# Fitting a minibinder to a NifU domain

The surface this binder covers is mostly helical, a mix of aliphatic, aromatic and polar side chains with phenylalanines contributed by loops. It belongs to the NIF system FeS cluster assembly NifU C-terminal domain-containing protein from Chloroflexota.

Target sequence: MGDQAPQFSTEEQIRALIEQLSAYIETYHGGSVDFVAFDGKVVQVRLGGACLGCPLSPVTLKGWVEGTVRQFFPDVTVEAVEVAPGGASL

Starting binder, 89 residues: SEEARIADRIMELAREFAARGGSPRGLMREMRRLAEENLSGYDDSRFNEGMALMLASNAIMAYKKRLSARKLMAIRIVLLLFLAKLKRQ

A model of the two together, with the target as the first chain:
Amino acid sequence: MGDQAPQFSTEEQIRALIEQLSAYIETYHGGSVDFVAFDGKVVQVRLGGACLGCPLSPVTLKGWVEGTVRQFFPDVTVEAVEVAPGGASL
Amino acid sequence: SEEARIADRIMELAREFAARGGSPRGLMREMRRLAEENLSGYDDSRFNEGMALMLASNAIMAYKKRLSARKLMAIRIVLLLFLAKLKRQ
Repeated sequence: MGDQAPQFSTEEQIRALIEQLSAYIETYHGGSVDFVAFDGKVVQVRLGGACLGCPLSPVTLKGWVEGTVRQFFPDVTVEAVEVAPGGASL
Repeated sequence: SEEARIADRIMELAREFAARGGSPRGLMREMRRLAEENLSGYDDSRFNEGMALMLASNAIMAYKKRLSARKLMAIRIVLLLFLAKLKRQ
């Protein structure tokens, strides 16, 4: 078993990719993409901001995020979770 | 490794620029200038550093306002991913 420990875990690498994508999207489209979870195969993200009402549909944005992640991790998929907080605060 | 040295040089440049009170736009311009110099070289190491500098400049421009330590770490992580992918070509 010749393991070589990476400097960063797969999850950390995915978080960094998503953070940079979100910065791009915030700057040029007014939306956001937030990392929610990663189970080793599926990355869950939350789409927000103007992306929900802009010409770039959530489906198109999810496709960009998934395409970027899969350039480095071909077996990983991306799912957008609903932006539906309980609405009630407390 | 060569990838780590390239990433470290780029991150050091960003930290020094921020310490001098430089703007993200100014840092982006400096990185693009250095990228062009390195991409004109025939050495594989200069080519890889040039591509890494261009990637970093684009990330910095996307952040626009303030470069926090967290944002700089994210840039470093993506640089290492990118450089590793180039090596596997």

All structures and binding outcomes here come from computation, and none has been measured.

At the start, binder helix 4 lays A74, I77, V78 and L81 across a patch that includes target F8, A16, L17 and F72, while helix 3 meets target A23, Y24 and T27. Each candidate makes several swaps in the incumbent, the best binder so far.

## Candidate 1

Does Y63I+K71N+V78Q damage predicted binding? It does, severely, and the starting design stays.

Binder V78 rests against target A16, L17 and Q20, so glutamine may bring a polar amide into a largely greasy spot. The other swaps alter contacts with target A23 and, marginally, E19. The candidate has no reliable pose to show what replaces them.

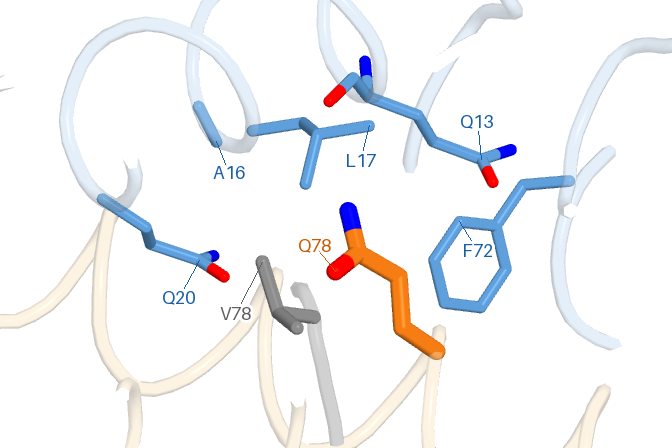
V78Q beside target A16, L17 and Q20, with the old side chain gray, the new one orange and target residues blue. Throughout, dashed lines are the polar contacts of just the one model drawn; only those that persist from model to model count as bonds in the text.

## Candidate 2

How does R76V+L80Y change affinity? It is predicted to raise it, making this the incumbent.

Binder R76 grazes target Q7 and F8, and L80 leans on that same phenylalanine; neither replacement keeps a steady contact. The binder shifts, giving up contacts with target A23 and T27 while its R32 reaches target Y28 and its A35 meets target Y24 and Y28. This repositioning may explain the gain.

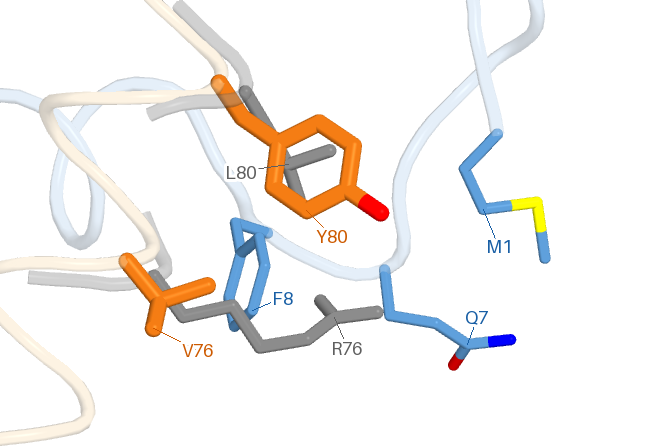
L80Y and R76V with target M1, Q7 and F8.

## Candidate 3

What happens to affinity when M61T+A74L is introduced? Computed affinity falls, and the incumbent stands.

Leucine at 74 keeps alanine's contact with target A16 and adds target E19, while position 61 loses a faint touch on target T27. The pose moves, and the recently gained contacts of binder R32 and A35 disappear. Extra bulk at 74 may lever the binder away.

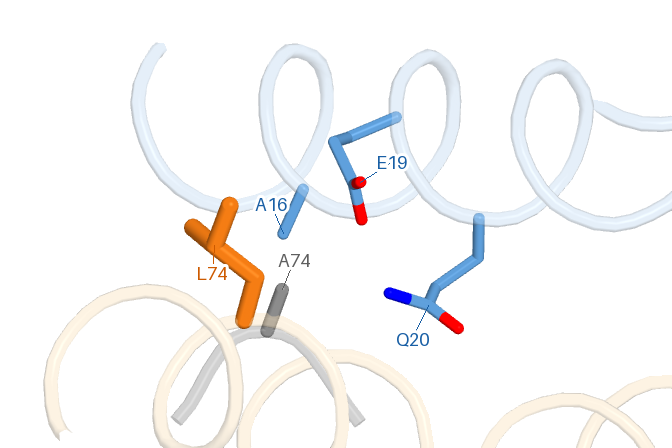
A74L with target A16, E19 and Q20.

## Candidate 4

Is binding tighter, looser or the same with R32E+E36F+L53E+K87Y? Much looser, by prediction, with no dependable pose.

In helix 2, binder R32 lies against target Y28 and hydrogen-bonds to its backbone, a bond that glutamate cannot donate. L53E also puts a charge near target Y24. Either could matter, whereas binder E36 and K87 have no lasting contacts to lose.

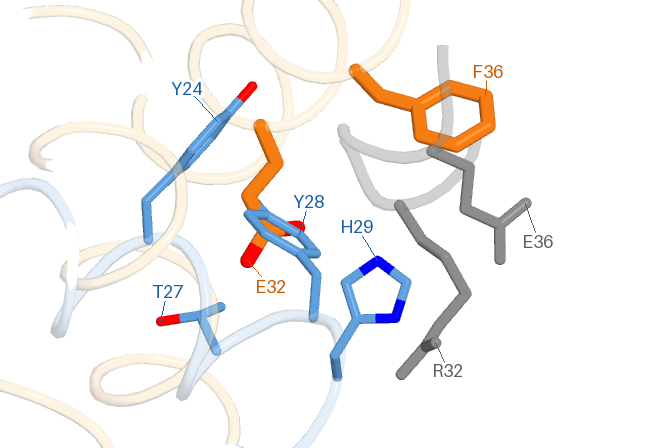
R32E and E36F overlaid on the incumbent's pose, near target Y24, Y28 and H29.

## Candidate 5

What does L39M+I77Q do to the strength of the complex? It greatly weakens the modelled complex, leaving its arrangement uncertain.

Binder loop residue L39 nestles among target Y24, I25, H29 and W64, while binder I77 covers target F8, Q13 and A16. Methionine remains hydrophobic, so polar glutamine is the likelier culprit, though neither swap is tested alone.

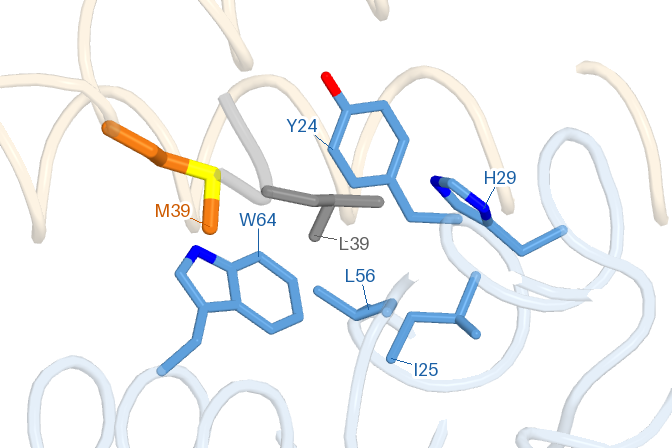
L39M overlaid on the incumbent's pose, among target Y24, I25, H29 and W64.

## Candidate 6

How does predicted affinity respond to I75H+I77K? It falls steeply, and no trustworthy pose emerges.

Both isoleucines sit in helix 4, with 75 against target Q20 and 77 against target F8, Q13 and A16. Histidine and lysine are more costly to pull out of water, which probably disfavors burying this face.

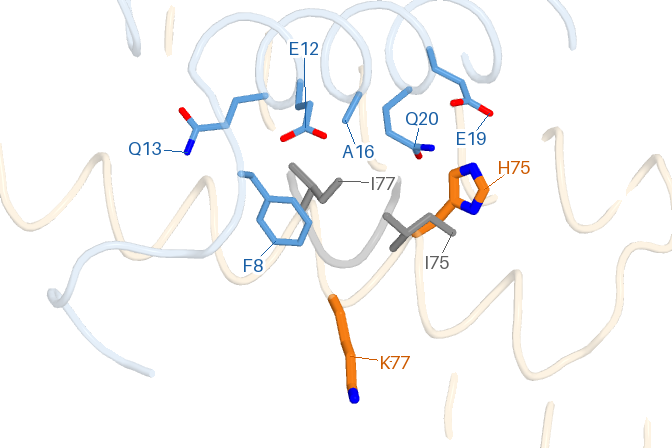
I77K and I75H overlaid on the incumbent's pose, near target F8, Q13, A16 and Q20.

## Candidate 7

Does I77L+K87E harm binding? It doesn't; predicted binding is about the same, and the incumbent is kept.

Leucine preserves isoleucine's contacts with target F8, Q13 and A16, suggesting that a similarly sized aliphatic group suffices. Binder loop position 87 makes no steady contact with either charge.

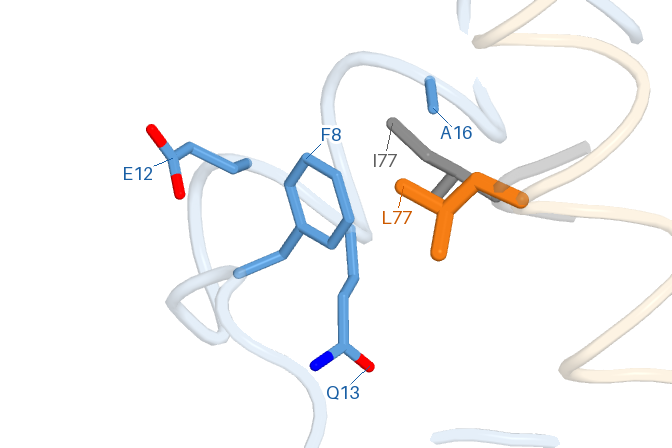
I77L with target F8, Q13 and A16.

## Candidate 8

How does M28N+V78H+L81I change affinity? It is expected to lower it sharply, and the binder cannot be placed reliably.

Histidine brings a polar ring to valine's seat on target A16, L17 and Q20, where it may fit poorly. L81I reshapes a side chain touching target Q13, F72 and F73, and could contribute. Binder M28 has no regular partner on the target.

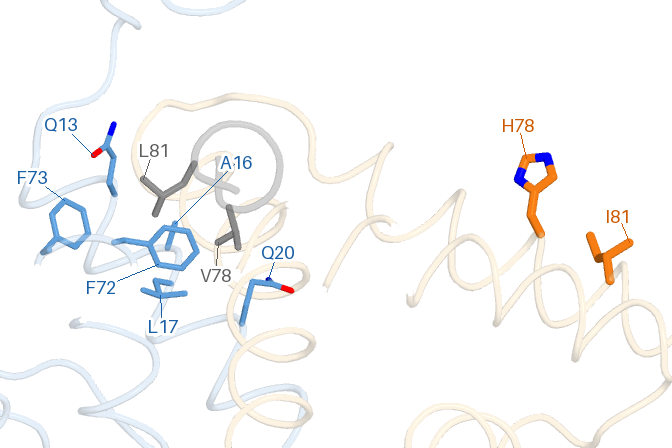
V78H and L81I overlaid on the incumbent's pose, near target A16, L17, F72 and F73.

## Candidate 9

What happens to affinity with I77R+V78I+Y80F? Modelled affinity drops a long way, with no convincing pose.

Arginine puts a charge where binder I77 meets target F8, Q13 and A16, plausibly repeating the trouble with lysine. V78I adds only one carbon beside target L17, and binder Y80 has no stable contact to lose.

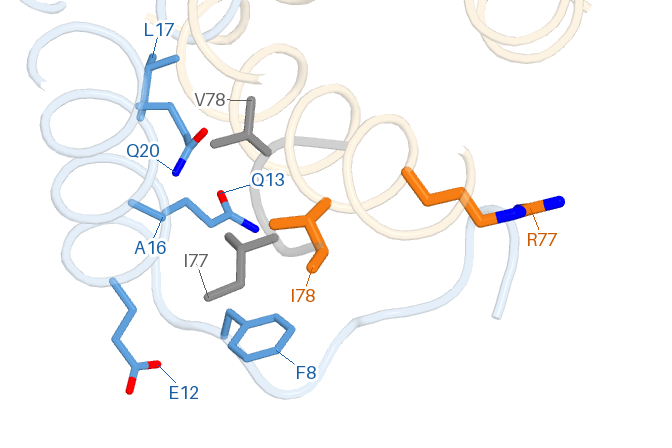
V78I and I77R overlaid on the incumbent's pose, near target F8, Q13, A16 and L17.

## Candidate 10

Does E36Q+A74F make binding tighter, looser or the same? The prediction is far looser, and the pose is unresolved.

Binder A74 sits against target A16, whereas binder E36 has no consistent contact. Together with the leucine result, this suggests that position 74 has little room for a large side chain.

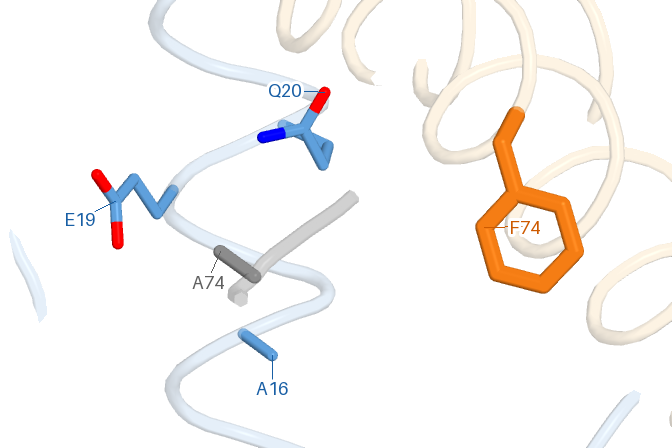
A74F overlaid on the incumbent's pose, near target A16, E19 and Q20.

## Candidate 11

What does F47Q+M51L do to the complex? It weakens it greatly in the prediction.

Binder loop residue F47 covers target T68, Q71 and F72, but glutamine only brushes target Q71. Leucine at 51 retains methionine's contact with target F72. The binder also shifts, losing contacts with target Y24 and Y28. Removing the aromatic ring is a plausible cause.

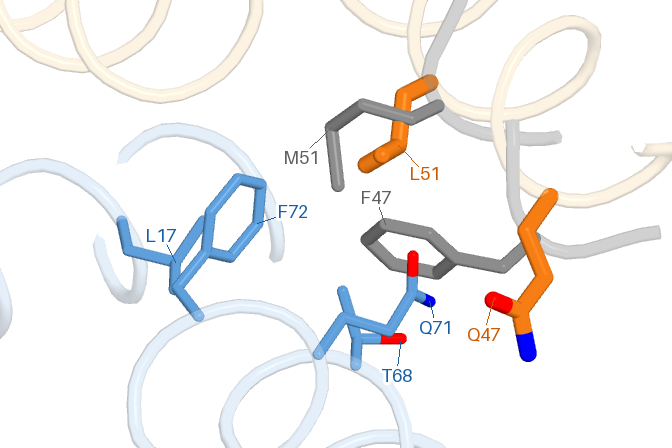
F47Q and M51L with target L17, T68, Q71 and F72.

## Candidate 12

What change in predicted affinity follows N38Q+L39I+M51H+F82N? A large fall, with no credible pose.

Binder N38 hydrogen-bonds to target Y24, and binder L39 touches the same ring, so reshaping them may spoil that fit. Binder M51 and F82 both press against target F72, which their more polar replacements probably suit less well. The blame cannot be divided.

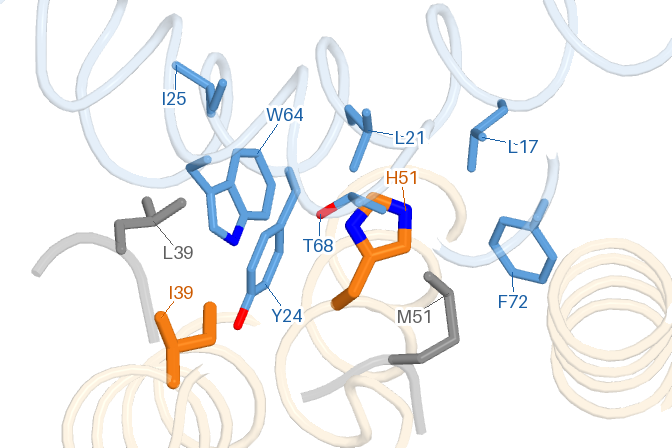
L39I and M51H overlaid on the incumbent's pose, near target Y24, W64 and F72.

## Candidate 13

Does M31I+R32Y+N58F damage binding? It does; computed binding suffers badly, and the placement is uncertain.

Binder N58, in helix 3, hydrogen-bonds to both the backbone and side chain of target Q20, which a phenylalanine ring cannot do. The other swaps alter residues beside target Y28, so the loss may have several sources.

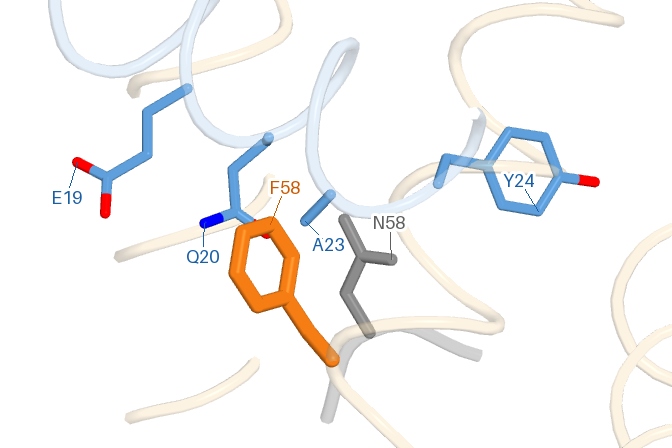
N58F overlaid on the incumbent's pose, near target Q20, A23 and Y24.

## Candidate 14

How does A4E+M51F+V78I change affinity? It is predicted to raise it, and this candidate becomes the incumbent.

In helix 3, methionine at 51 touches only target F72, while phenylalanine also reaches target L17 and T68, perhaps filling that patch better. Isoleucine at 78 keeps valine's partners, and binder E4 gains a contact with target P6. As the pose shifts, binder N48 hydrogen-bonds to target Q71, and binder R32 and A35 lose their packing. No swap can claim the gain alone.

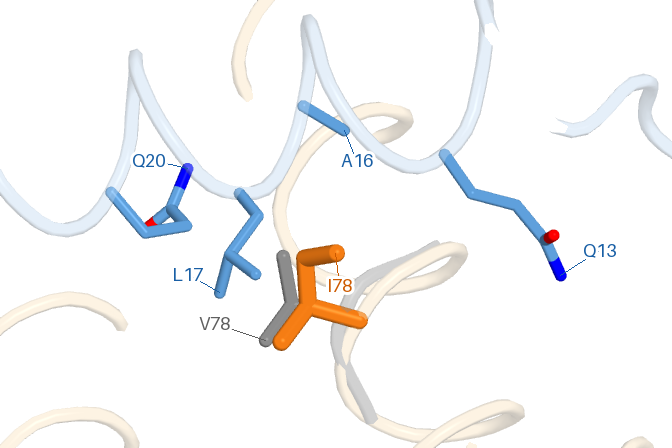
V78I with target Q13, A16, L17 and Q20.

## Candidate 15

What happens to affinity when L67R+V76R+I78V+Y80L is introduced? Modelled affinity rises, giving a new incumbent with the starting residues restored at 76, 78 and 80.

Valine still meets target A16, L17 and Q20, and position 80 trades a glancing contact with target A5 for one with target F8. Positions 67 and 76 make no steady contact before or after. Binder L55 gains target Q20, while binder S57 leaves target Y24. These small changes do not clearly explain the improvement.

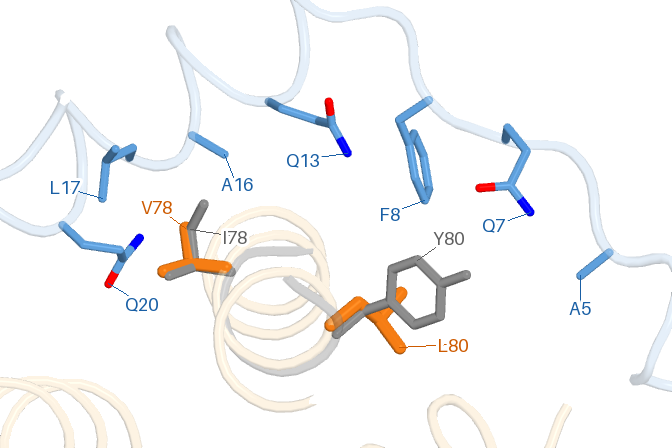
I78V and Y80L with target A5, F8, A16, L17 and Q20.

## Candidate 16

Is binding tighter, looser or the same after S1H+R70Y+I77F? It is computed to be far looser.

Binder R70 forms a salt bridge with target E19, which neutral tyrosine merely skims. Phenylalanine at 77 keeps target Q13 and A16 but loses target F8, and binder A74 and L81 lose contacts too. Lost charge pairing and excess bulk may both count. Position 1 stays unengaged.

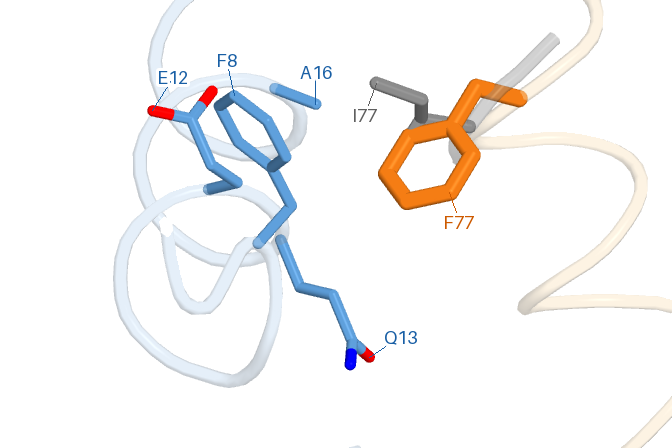
I77F with target F8, Q13 and A16.

## Candidate 17

What does E4D+D44E do to the strength of the complex? Nothing notable is predicted, so the incumbent remains.

Both swaps preserve negative charge, and neither position holds the target steadily before or after. The earlier contact between binder E4 and target P6 is already absent in this incumbent.

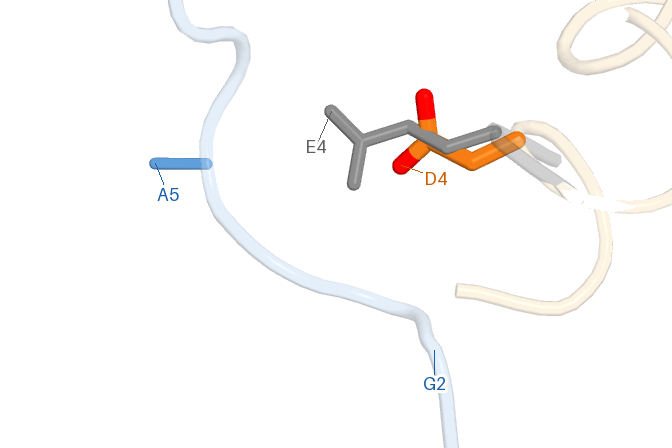
E4D with target G2 and A5.

## Candidate 18

How does predicted affinity respond to S1N+R5Y+V78L+F82S? It falls, and the swaps are discarded.

Leucine at 78 still touches target A16, L17 and Q20, position 82 still grazes target F72, and positions 1 and 5 remain unengaged. Binder L55 loses target Q20, hinting at a poorer fit, but the contacts do not identify the swap responsible.

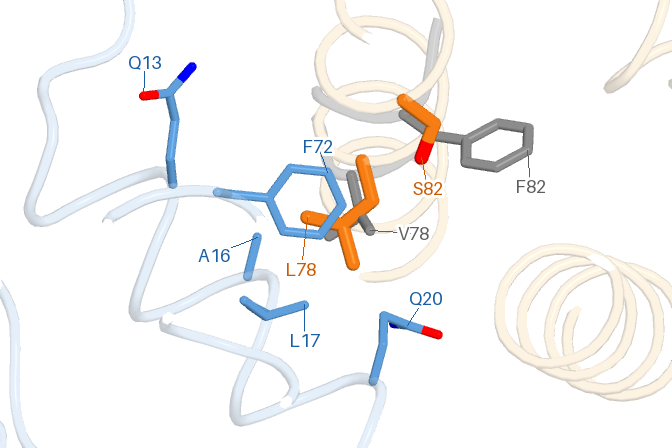
V78L and F82S with target A16, L17, Q20 and F72.

## What this target wants

The best design is candidate 15, which carries A4E+M51F+L67R relative to the start and is predicted to bind far better, with a confidently modelled interface.

Final sequence: SEEERIADRIMELAREFAARGGSPRGLMREMRRLAEENLSGYDDSRFNEGFALMLASNAIMAYKKRRSARKLMAIRIVLLLFLAKLKRQ

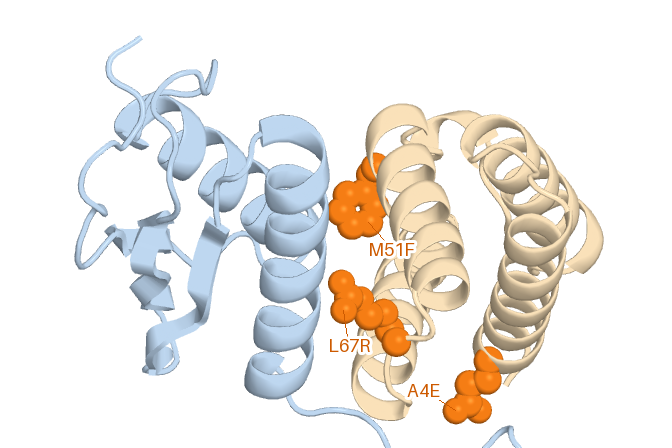
The final complex, with the target pale blue, the binder pale orange and side chains that differ from the start as orange spheres.

The predictions favor a compact aliphatic face on binder helix 4: alanine at 74 against target A16, isoleucine or leucine at 77 against target F8, and valine or isoleucine at 78 against target L17. Binder I75 and L81 extend this face to target Q20 and to target F72 and F73, respectively. On helix 3, the favored design sets an aromatic F51 against target L17, T68 and F72, and M54 against target Q20, L21 and Y24.

Polar partners surround this core. Binder R70 and K71 pair with target E19, binder N58 hydrogen-bonds to target Q20, binder S57 to target Y28, and binder N48 and K85 to target Q71.

The predictions disfavor candidates with bulk at 74, polar, charged or aromatic residues at 77, or glutamine, histidine and possibly leucine at 78. They also disfavor those that give up the amide at 58 or the positive charge at 70. Because every candidate combines swaps, these preferences are inferences, strongest where several candidates agree.